# Substitutions in a helical minibinder against SdhE

A phenylalanine, set among leucines, an isoleucine and several glutamates, marks the site considered here on the bacterial FAD assembly factor SdhE. The site spans helices and loops, and it mixes hydrophobic surface with negative charge.

Target sequence: MNQTINDLSRIKWRCRRGTKELDFLLLNYFNQKYKNAPKGDQRIFLDLLELQDPKLIEYFAEPKKIKDSGIQRIISEILGSTEGYLIK

Starting binder, 64 residues: SRRARYRRRVRADLVMAILRIQLQKLRVKRAIEQGGSEAAVMRQANILNAMQREARRLEEILAQ

Structure prediction before any mutation:
């Protein structure tokens, strides 16, 4: 539905997890895809933000082991959307 | 036990290493797609190889 600037700011704040790997993956997807993503994808992304960091790291490290096909797809999309990943 | 805690730490390190390898593979792919020099691509590939070697070391510890 409507997403206010305050809601988007709160979601963006939740993307900052304190490791460069997670921060990059989550913020890149949020900034590039989230606002225009289907509502179902948005819901899955928000559910991912509620996970603790070790579980998120497992998901990103080994997406093929994820049993939920919707979660697997979104994790794969986040990994695939890292076009801006810096080599430095 | 101490051994169990050590092995849990090694498993966590391995999971993080696997994630870093996934991200480094994207760096190699990007270097190729962006028409990077042979030296730039090789630099990224060498970094990837070192990461994979470290992950194999961690796997070997867990196989004991």
């Amino acid at each position: 539905m409507n997403q206010t600037i305050n809601d988007l700011s709160r979601i963006k704040w939740r993307c900052r997890r304190g490791t460069k790997e997670l921060d990059f993956l989550l913020l890149n997807y949020f900034n590039q895809k989230y606002k225009n993503a289907p509502k179902g994808d948005q819901r899955i992304f928000l559910d991912l933000l509620e996970l603790q960091d070790p579980k998120l790291i497992e998901y990103f490290a080994e997406p093929k082991k994820i049993k939920d096909s919707g979660i697997q797809r979104i994790i794969s999309e986040i990994l695939g959307s890292t076009e801006g990943y810096l080599i430095k | 036990s101490r051994r169990a805690r050590y092995r849990r730490r090694v498993r966590a390190d391995l999971v993080m290493a696997i994630l870093r390898i996934q991200l480094q593979k994207l760096r190699v792919k990007r270097a190729i797609e962006q028409g990077g020099s042979e030296a730039a691509v090789m630099r990224q590939a060498n970094i990837l190889n070192a990461m994979q070697r470290e992950a194999r070391r961690l796997e070997e510890i867990l196989a004991q």

All structures and all changes in binding described here are computed, and none has been measured in the lab.

The starting binder meets the target with its first helix. Binder V15 rests on target I57 and E58, M16 on target I57, I18 on target A61 and E62, and L19 on target F60 and A61. Binder R20 and L23 lie against target E21, with which R20 forms a salt bridge. Farther along, binder R27 reaches target L86 and I87. Each variant is made from the best design so far and compared with it, and every substitution is in the binder.

## 1. R20→F and R27→E

The predicted interaction with the target suffers in the variant carrying R20→F and R27→E. Phenylalanine cannot keep the salt bridge from R20 to target E21, and glutamate cannot donate the hydrogen bond that R27 makes to the backbone of target L86. The pair also makes the binder less positive beside an acidic site. No reliable bound arrangement emerges, and either substitution could be responsible.

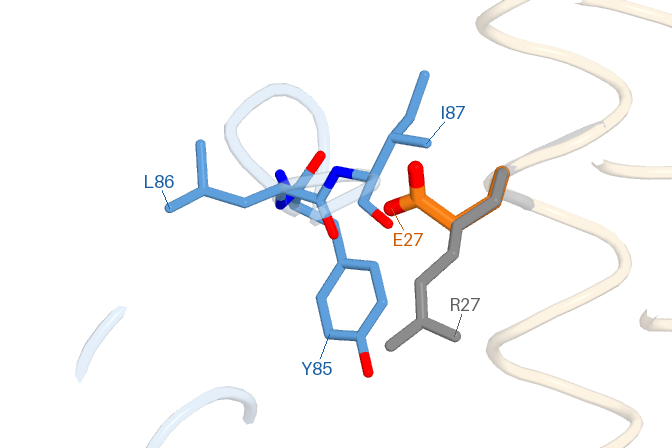
R27→E, laid onto the earlier design's pose near target Y85, L86 and I87, with the old side chain gray, the new one orange and target residues blue. Each close-up shows one of several predicted models, with close polar atoms joined by dashes; the text counts only contacts that most of the models share.

## 2. L26→Y and R30→L

With L26→Y and R30→L, the binder is predicted to hold the target less firmly. Both positions are on the first helix, where L26 grazes target L79 and T82, and R30 grazes target E83, G84 and Y85. The variant cannot be placed with confidence. Tyrosine may be too bulky here, but such light contacts do not settle the cause.

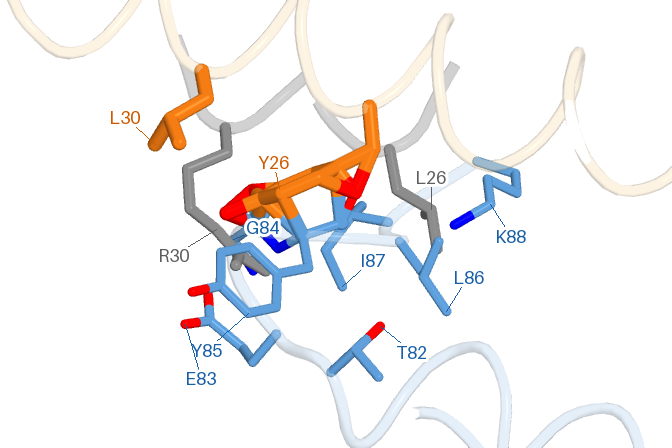
L26→Y and R30→L beside the target stretch from T82 to K88.

## 3. I18→H and R27→K

In silico, the affinity of the variant with I18→H and R27→K declines relative to the best design so far. Histidine puts a polar, mostly uncharged ring where I18 lies against target A61 and E62. Lysine keeps the charge of R27 but lacks its branched hydrogen-bonding group, which could matter at the backbone of target L86. The new contacts are uncertain, and the two effects cannot be separated.

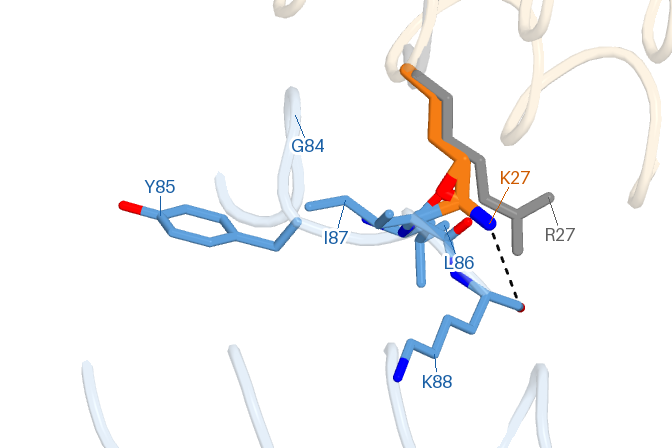
R27→K beside target G84, Y85, L86, I87 and K88.

## 4. L23→S

For L23→S, the prediction is essentially no change from the best design so far. Serine touches target E21, as leucine does, but the binder shifts. Binder Q22 gains contact with target L79 and binder K25 with target T82, while binder R11 comes near the like charge of target K65. Meanwhile, binder V15 leaves target I57 and E58, and binder I18 leaves target E62. The gains and losses plausibly cancel, and the substitution is not kept.

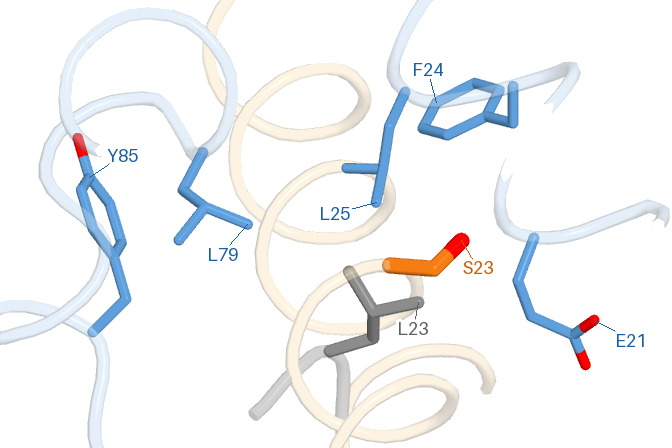
L23→S with target E21, F24, L25, L79 and Y85.

## 5. I18→Y and Q44→I

The modelled interaction suffers when I18→Y and Q44→I are combined. Binder Q44 is on the second helix and has no lasting contact with the target, so suspicion falls on position 18, where a large ring may fit poorly against target A61 and E62. The variant has no dependable placement, however, and an effect of Q44→I on the binder's own fold remains possible.

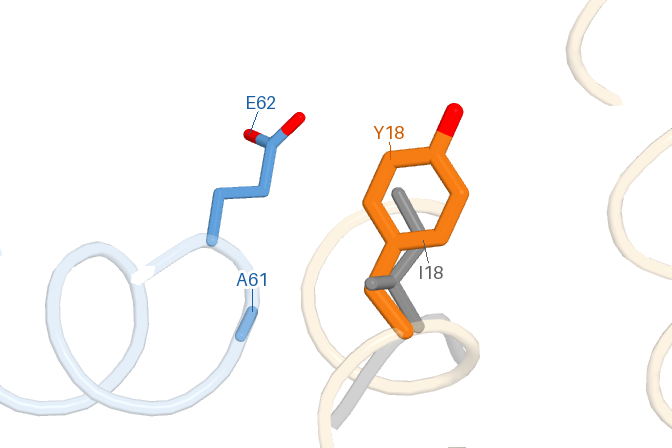
I18→Y beside target A61 and E62.

## 6. L19→V and L26→A

With L19→V and L26→A, the binder is expected to hold the target less firmly. Both substitutions shorten a leucine: L19 lies on target F60 and A61, and L26 brushes target L79 and T82. Valine also favors a helix less than leucine does. Lost hydrophobic contact is a reasonable guess, though the complex is too uncertain to show it.

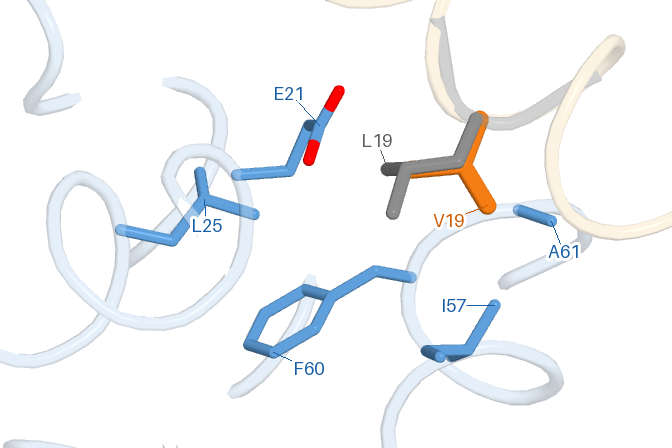
L19→V, laid onto the earlier design's pose, with target E21, L25, I57, F60 and A61.

## 7. L19→M and L23→Q

The computed affinity of the variant with L19→M and L23→Q falls below that of the best design so far. Methionine offers target F60 and A61 a flexible, unbranched chain in place of leucine, while glutamine brings an amide to the position beside target E21. No clear binding geometry results. Because position 23 tolerates serine, L19→M is the likelier cause, but it is not tested alone.

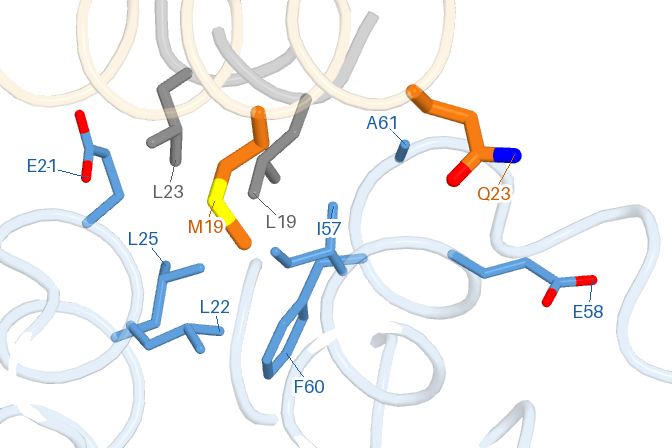
L19→M and L23→Q with target E21, L25, I57, F60 and A61.

## 8. Q22→F and R27→V

Q22→F with R27→V is predicted to bring about no real change from the best design so far. Binder Q22 only skims target F60 and A61, whereas phenylalanine settles on target L79. Valine gives up the contacts of R27 with target L86 and I87. The binder moves, so that its L23 meets target F24 and its L19 leaves target A61. Arginine at 27 thus seems dispensable in this pairing, perhaps because new packing compensates. Neither substitution is kept.

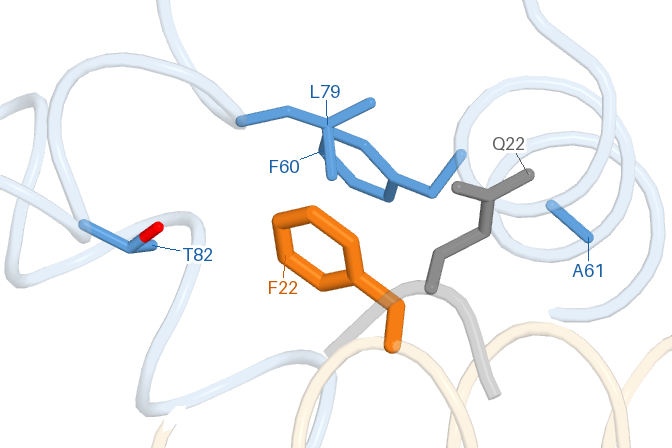
Q22→F with target F60, A61, L79 and T82.

## 9. I18→P and L23→S

The predicted interaction suffers with I18→P and L23→S. Since L23→S alone is about neutral, proline is the probable cause. It replaces the side chain lying on target A61 and E62, and it lacks the backbone hydrogen that a helix needs for regular hydrogen bonding. A distorted first helix would explain why the variant finds no convincing position on the target.

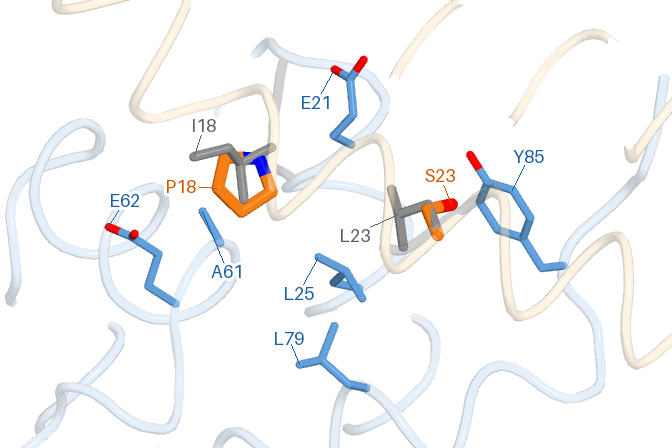
I18→P and L23→S, laid onto the earlier design's pose, with target E21, L25, A61 and E62.

## 10. M16→G and I18→S

With M16→G and I18→S, the modelled binder holds the target less firmly. Glycine removes the side chain that covers target I57, and serine offers little surface to target A61 and E62. Both also tend to loosen a helix. The variant's placement is unresolved, so neither substitution can be singled out.

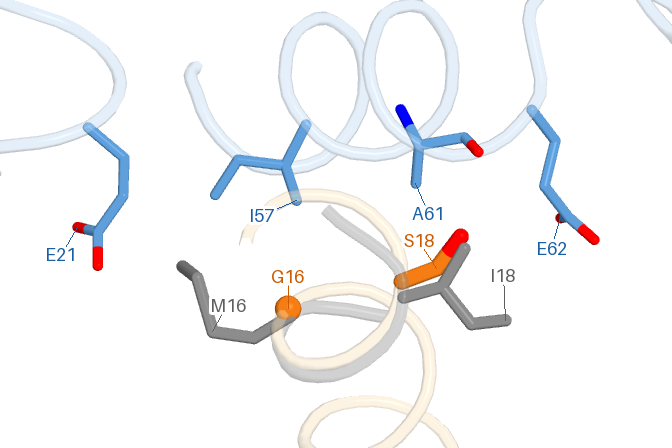
M16→G and I18→S, laid onto the earlier design's pose, with target E21, I57, A61 and E62.

## 11. L19→Y and R20→K

In silico, affinity with L19→Y and R20→K declines relative to the best design so far. Tyrosine may crowd target F60 and A61, where leucine fits. Lysine could in principle still pair with target E21, but with a different reach and geometry from arginine. There is no trustworthy arrangement in which to check either idea.

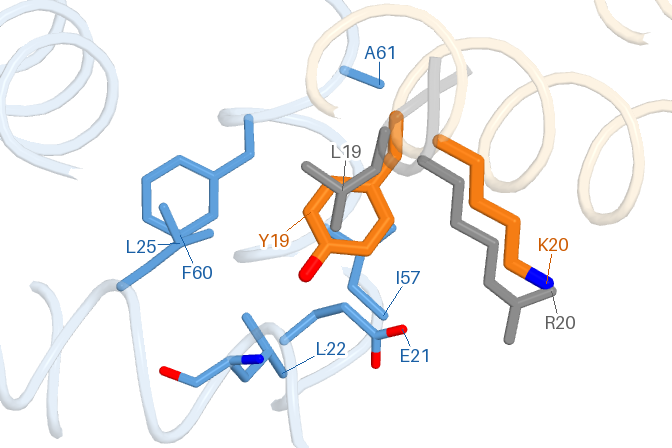
L19→Y and R20→K with target E21, L22, L25, I57, F60 and A61.

## 12. Q22→L

Q22→L is a predicted regression from the best design so far. Glutamine makes only glancing contact with target F60 and A61, yet with leucine the binder has no well-defined placement. Losing a polar group near the target backbone may matter, although phenylalanine is tolerated here alongside R27→V. The contacts do not fully explain the result.

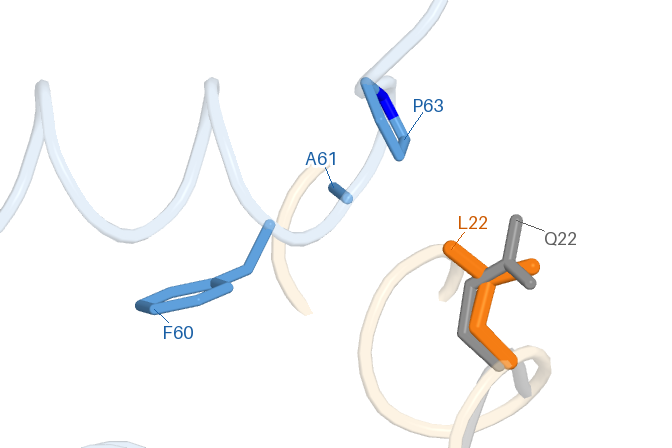
Q22→L, laid onto the earlier design's pose, with target F60, A61 and P63.

## 13. I18→K and Q22→N

The predicted interaction benefits from I18→K and Q22→N. Lysine preserves the packing on target A61 and E62 and adds a salt bridge with E62, despite the nearby positive charge of target K65. Asparagine, one carbon shorter than glutamine, turns a faint contact into a hydrogen bond with the backbone of target F60. Either or both may account for the gain. The pair is carried forward, replacing the starting binder as the best design so far.

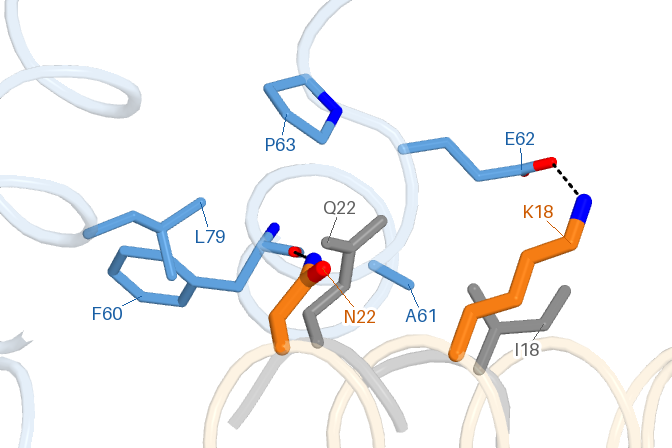
I18→K and Q22→N with target F60, A61, E62, P63 and L79.

## 14. L19→G

With L19→G, the binder is predicted to hold the target far less firmly. In the best design so far, L19 nestles among target E21, I57, F60 and A61. Glycine leaves that space empty and makes the helix more flexible, and no credible complex remains. This single substitution shows the importance of L19 more directly than the earlier pairs do. Leucine stays.

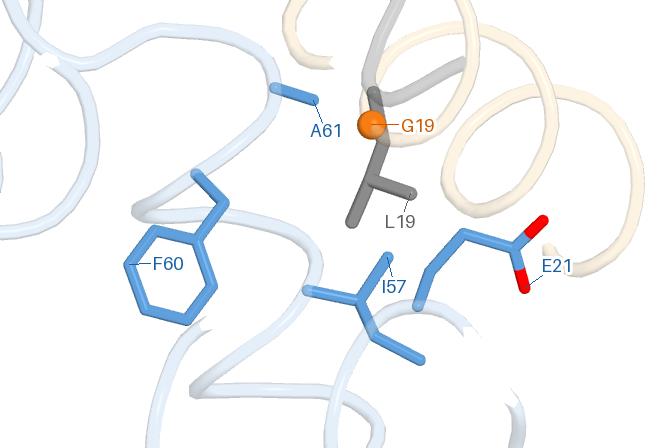
L19→G with target E21, I57, F60 and A61.

## 15. V15→M

The computed affinity of the V15→M variant improves greatly over the best design so far. Valine contacts target I57 and E58, while methionine lies along target E58, A61 and E62 as the binder shifts. Its longer, flexible chain probably follows the alanine and the carbon portions of the glutamates better, and it also suits a helix better than valine. V15→M is carried forward.

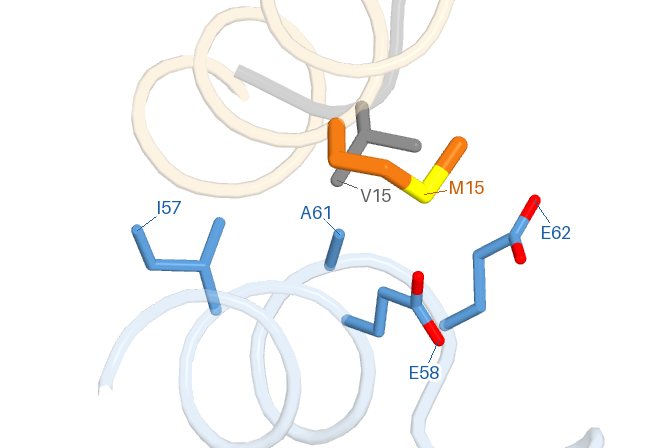
V15→M with target I57, E58, A61 and E62.

## 16. R30→G and E33→R

R30→G with E33→R is a predicted improvement on the best design so far. Position 30 grazes target E83 both before and after. Binder E33 has no stable contact, whereas arginine there just reaches E83. Elsewhere, binder K29 now rests on target E83 and binder M16 on target E21. Exchanging a negative charge for a positive one near the acidic loop may help, but neither substitution is isolated. Both are carried forward.

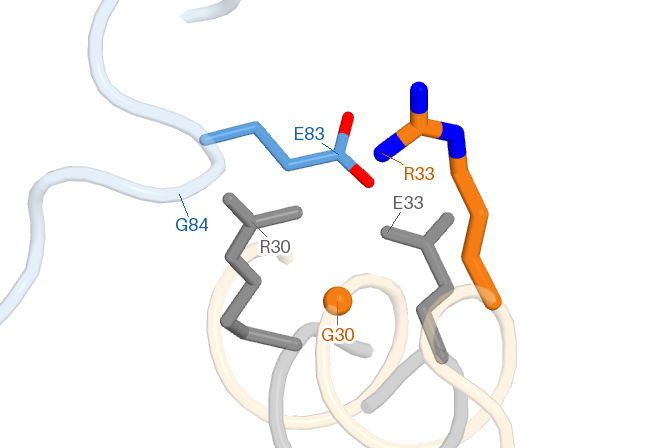
R30→G and E33→R beside target E83 and G84.

## 17. G36→F

The modelled interaction is essentially unaffected by G36→F. The position lies in a binder loop, where neither glycine nor phenylalanine keeps contact with the target. Binder L26 gains contact with target E83, to no evident advantage, and the substitution is not kept.

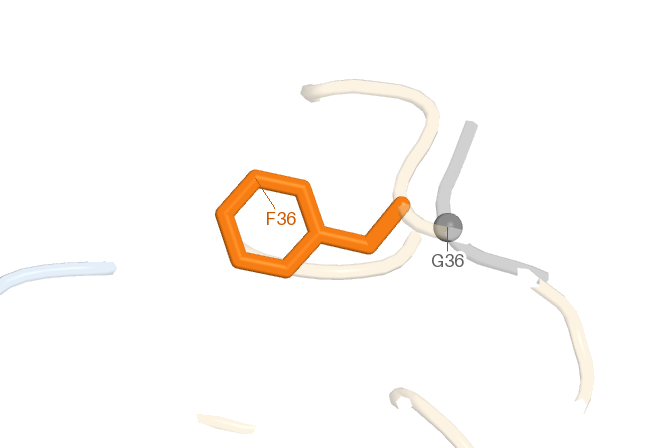
G36→F, with no target residue close enough to be drawn.

## The resulting design

Variant 16 is the best overall. It carries V15→M, I18→K, Q22→N, R30→G and E33→R, has a confidently modelled interface, and is predicted to bind far better than the starting binder.

Final sequence: SRRARYRRRVRADLMMAKLRINLQKLRVKGAIRQGGSEAAVMRQANILNAMQREARRLEEILAQ

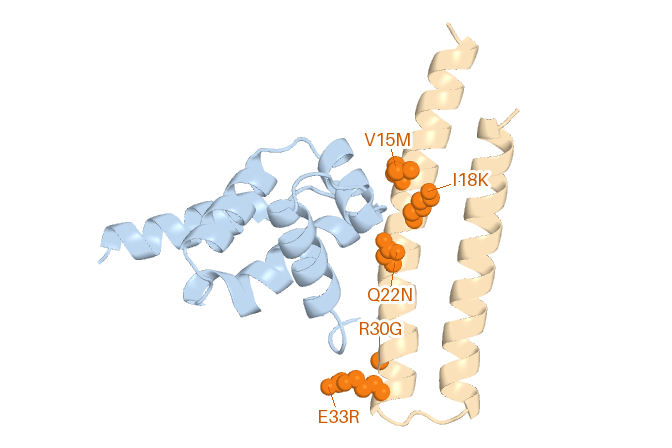
The whole final complex, with the target pale blue, the binder pale orange and the side chains that differ from the start as orange spheres.

## What this target wants from a binder

The predictions favor a helix with a hydrophobic center. Leucine at binder position 19 fits among target E21, L25, I57, F60 and A61, and methionine at 15, the clearest single gain, covers target E58, A61 and E62. Binder M16, L23 and L26 extend the packing to target I57, L25 and L79, respectively, and binder R27 rests on target L86. Positions 23 and 27 tolerate some change.

Around this center, the predictions favor long, positive side chains facing the glutamates. Binder K18 and R20 form salt bridges with target E62 and E21, respectively, and binder K29 and R33 lie by target E83. A short amide at binder position 22 hydrogen-bonds to the backbone of target F60 and A61. Support for these features comes largely from paired substitutions and modelled contacts, so their individual value is less certain.

The predictions argue against glycine at 19, leucine at 22 and, very probably, proline at 18. Every other replacement of L19 also fares worse, as do histidine, tyrosine or serine at 18 and both replacements of R20, though always alongside a second substitution.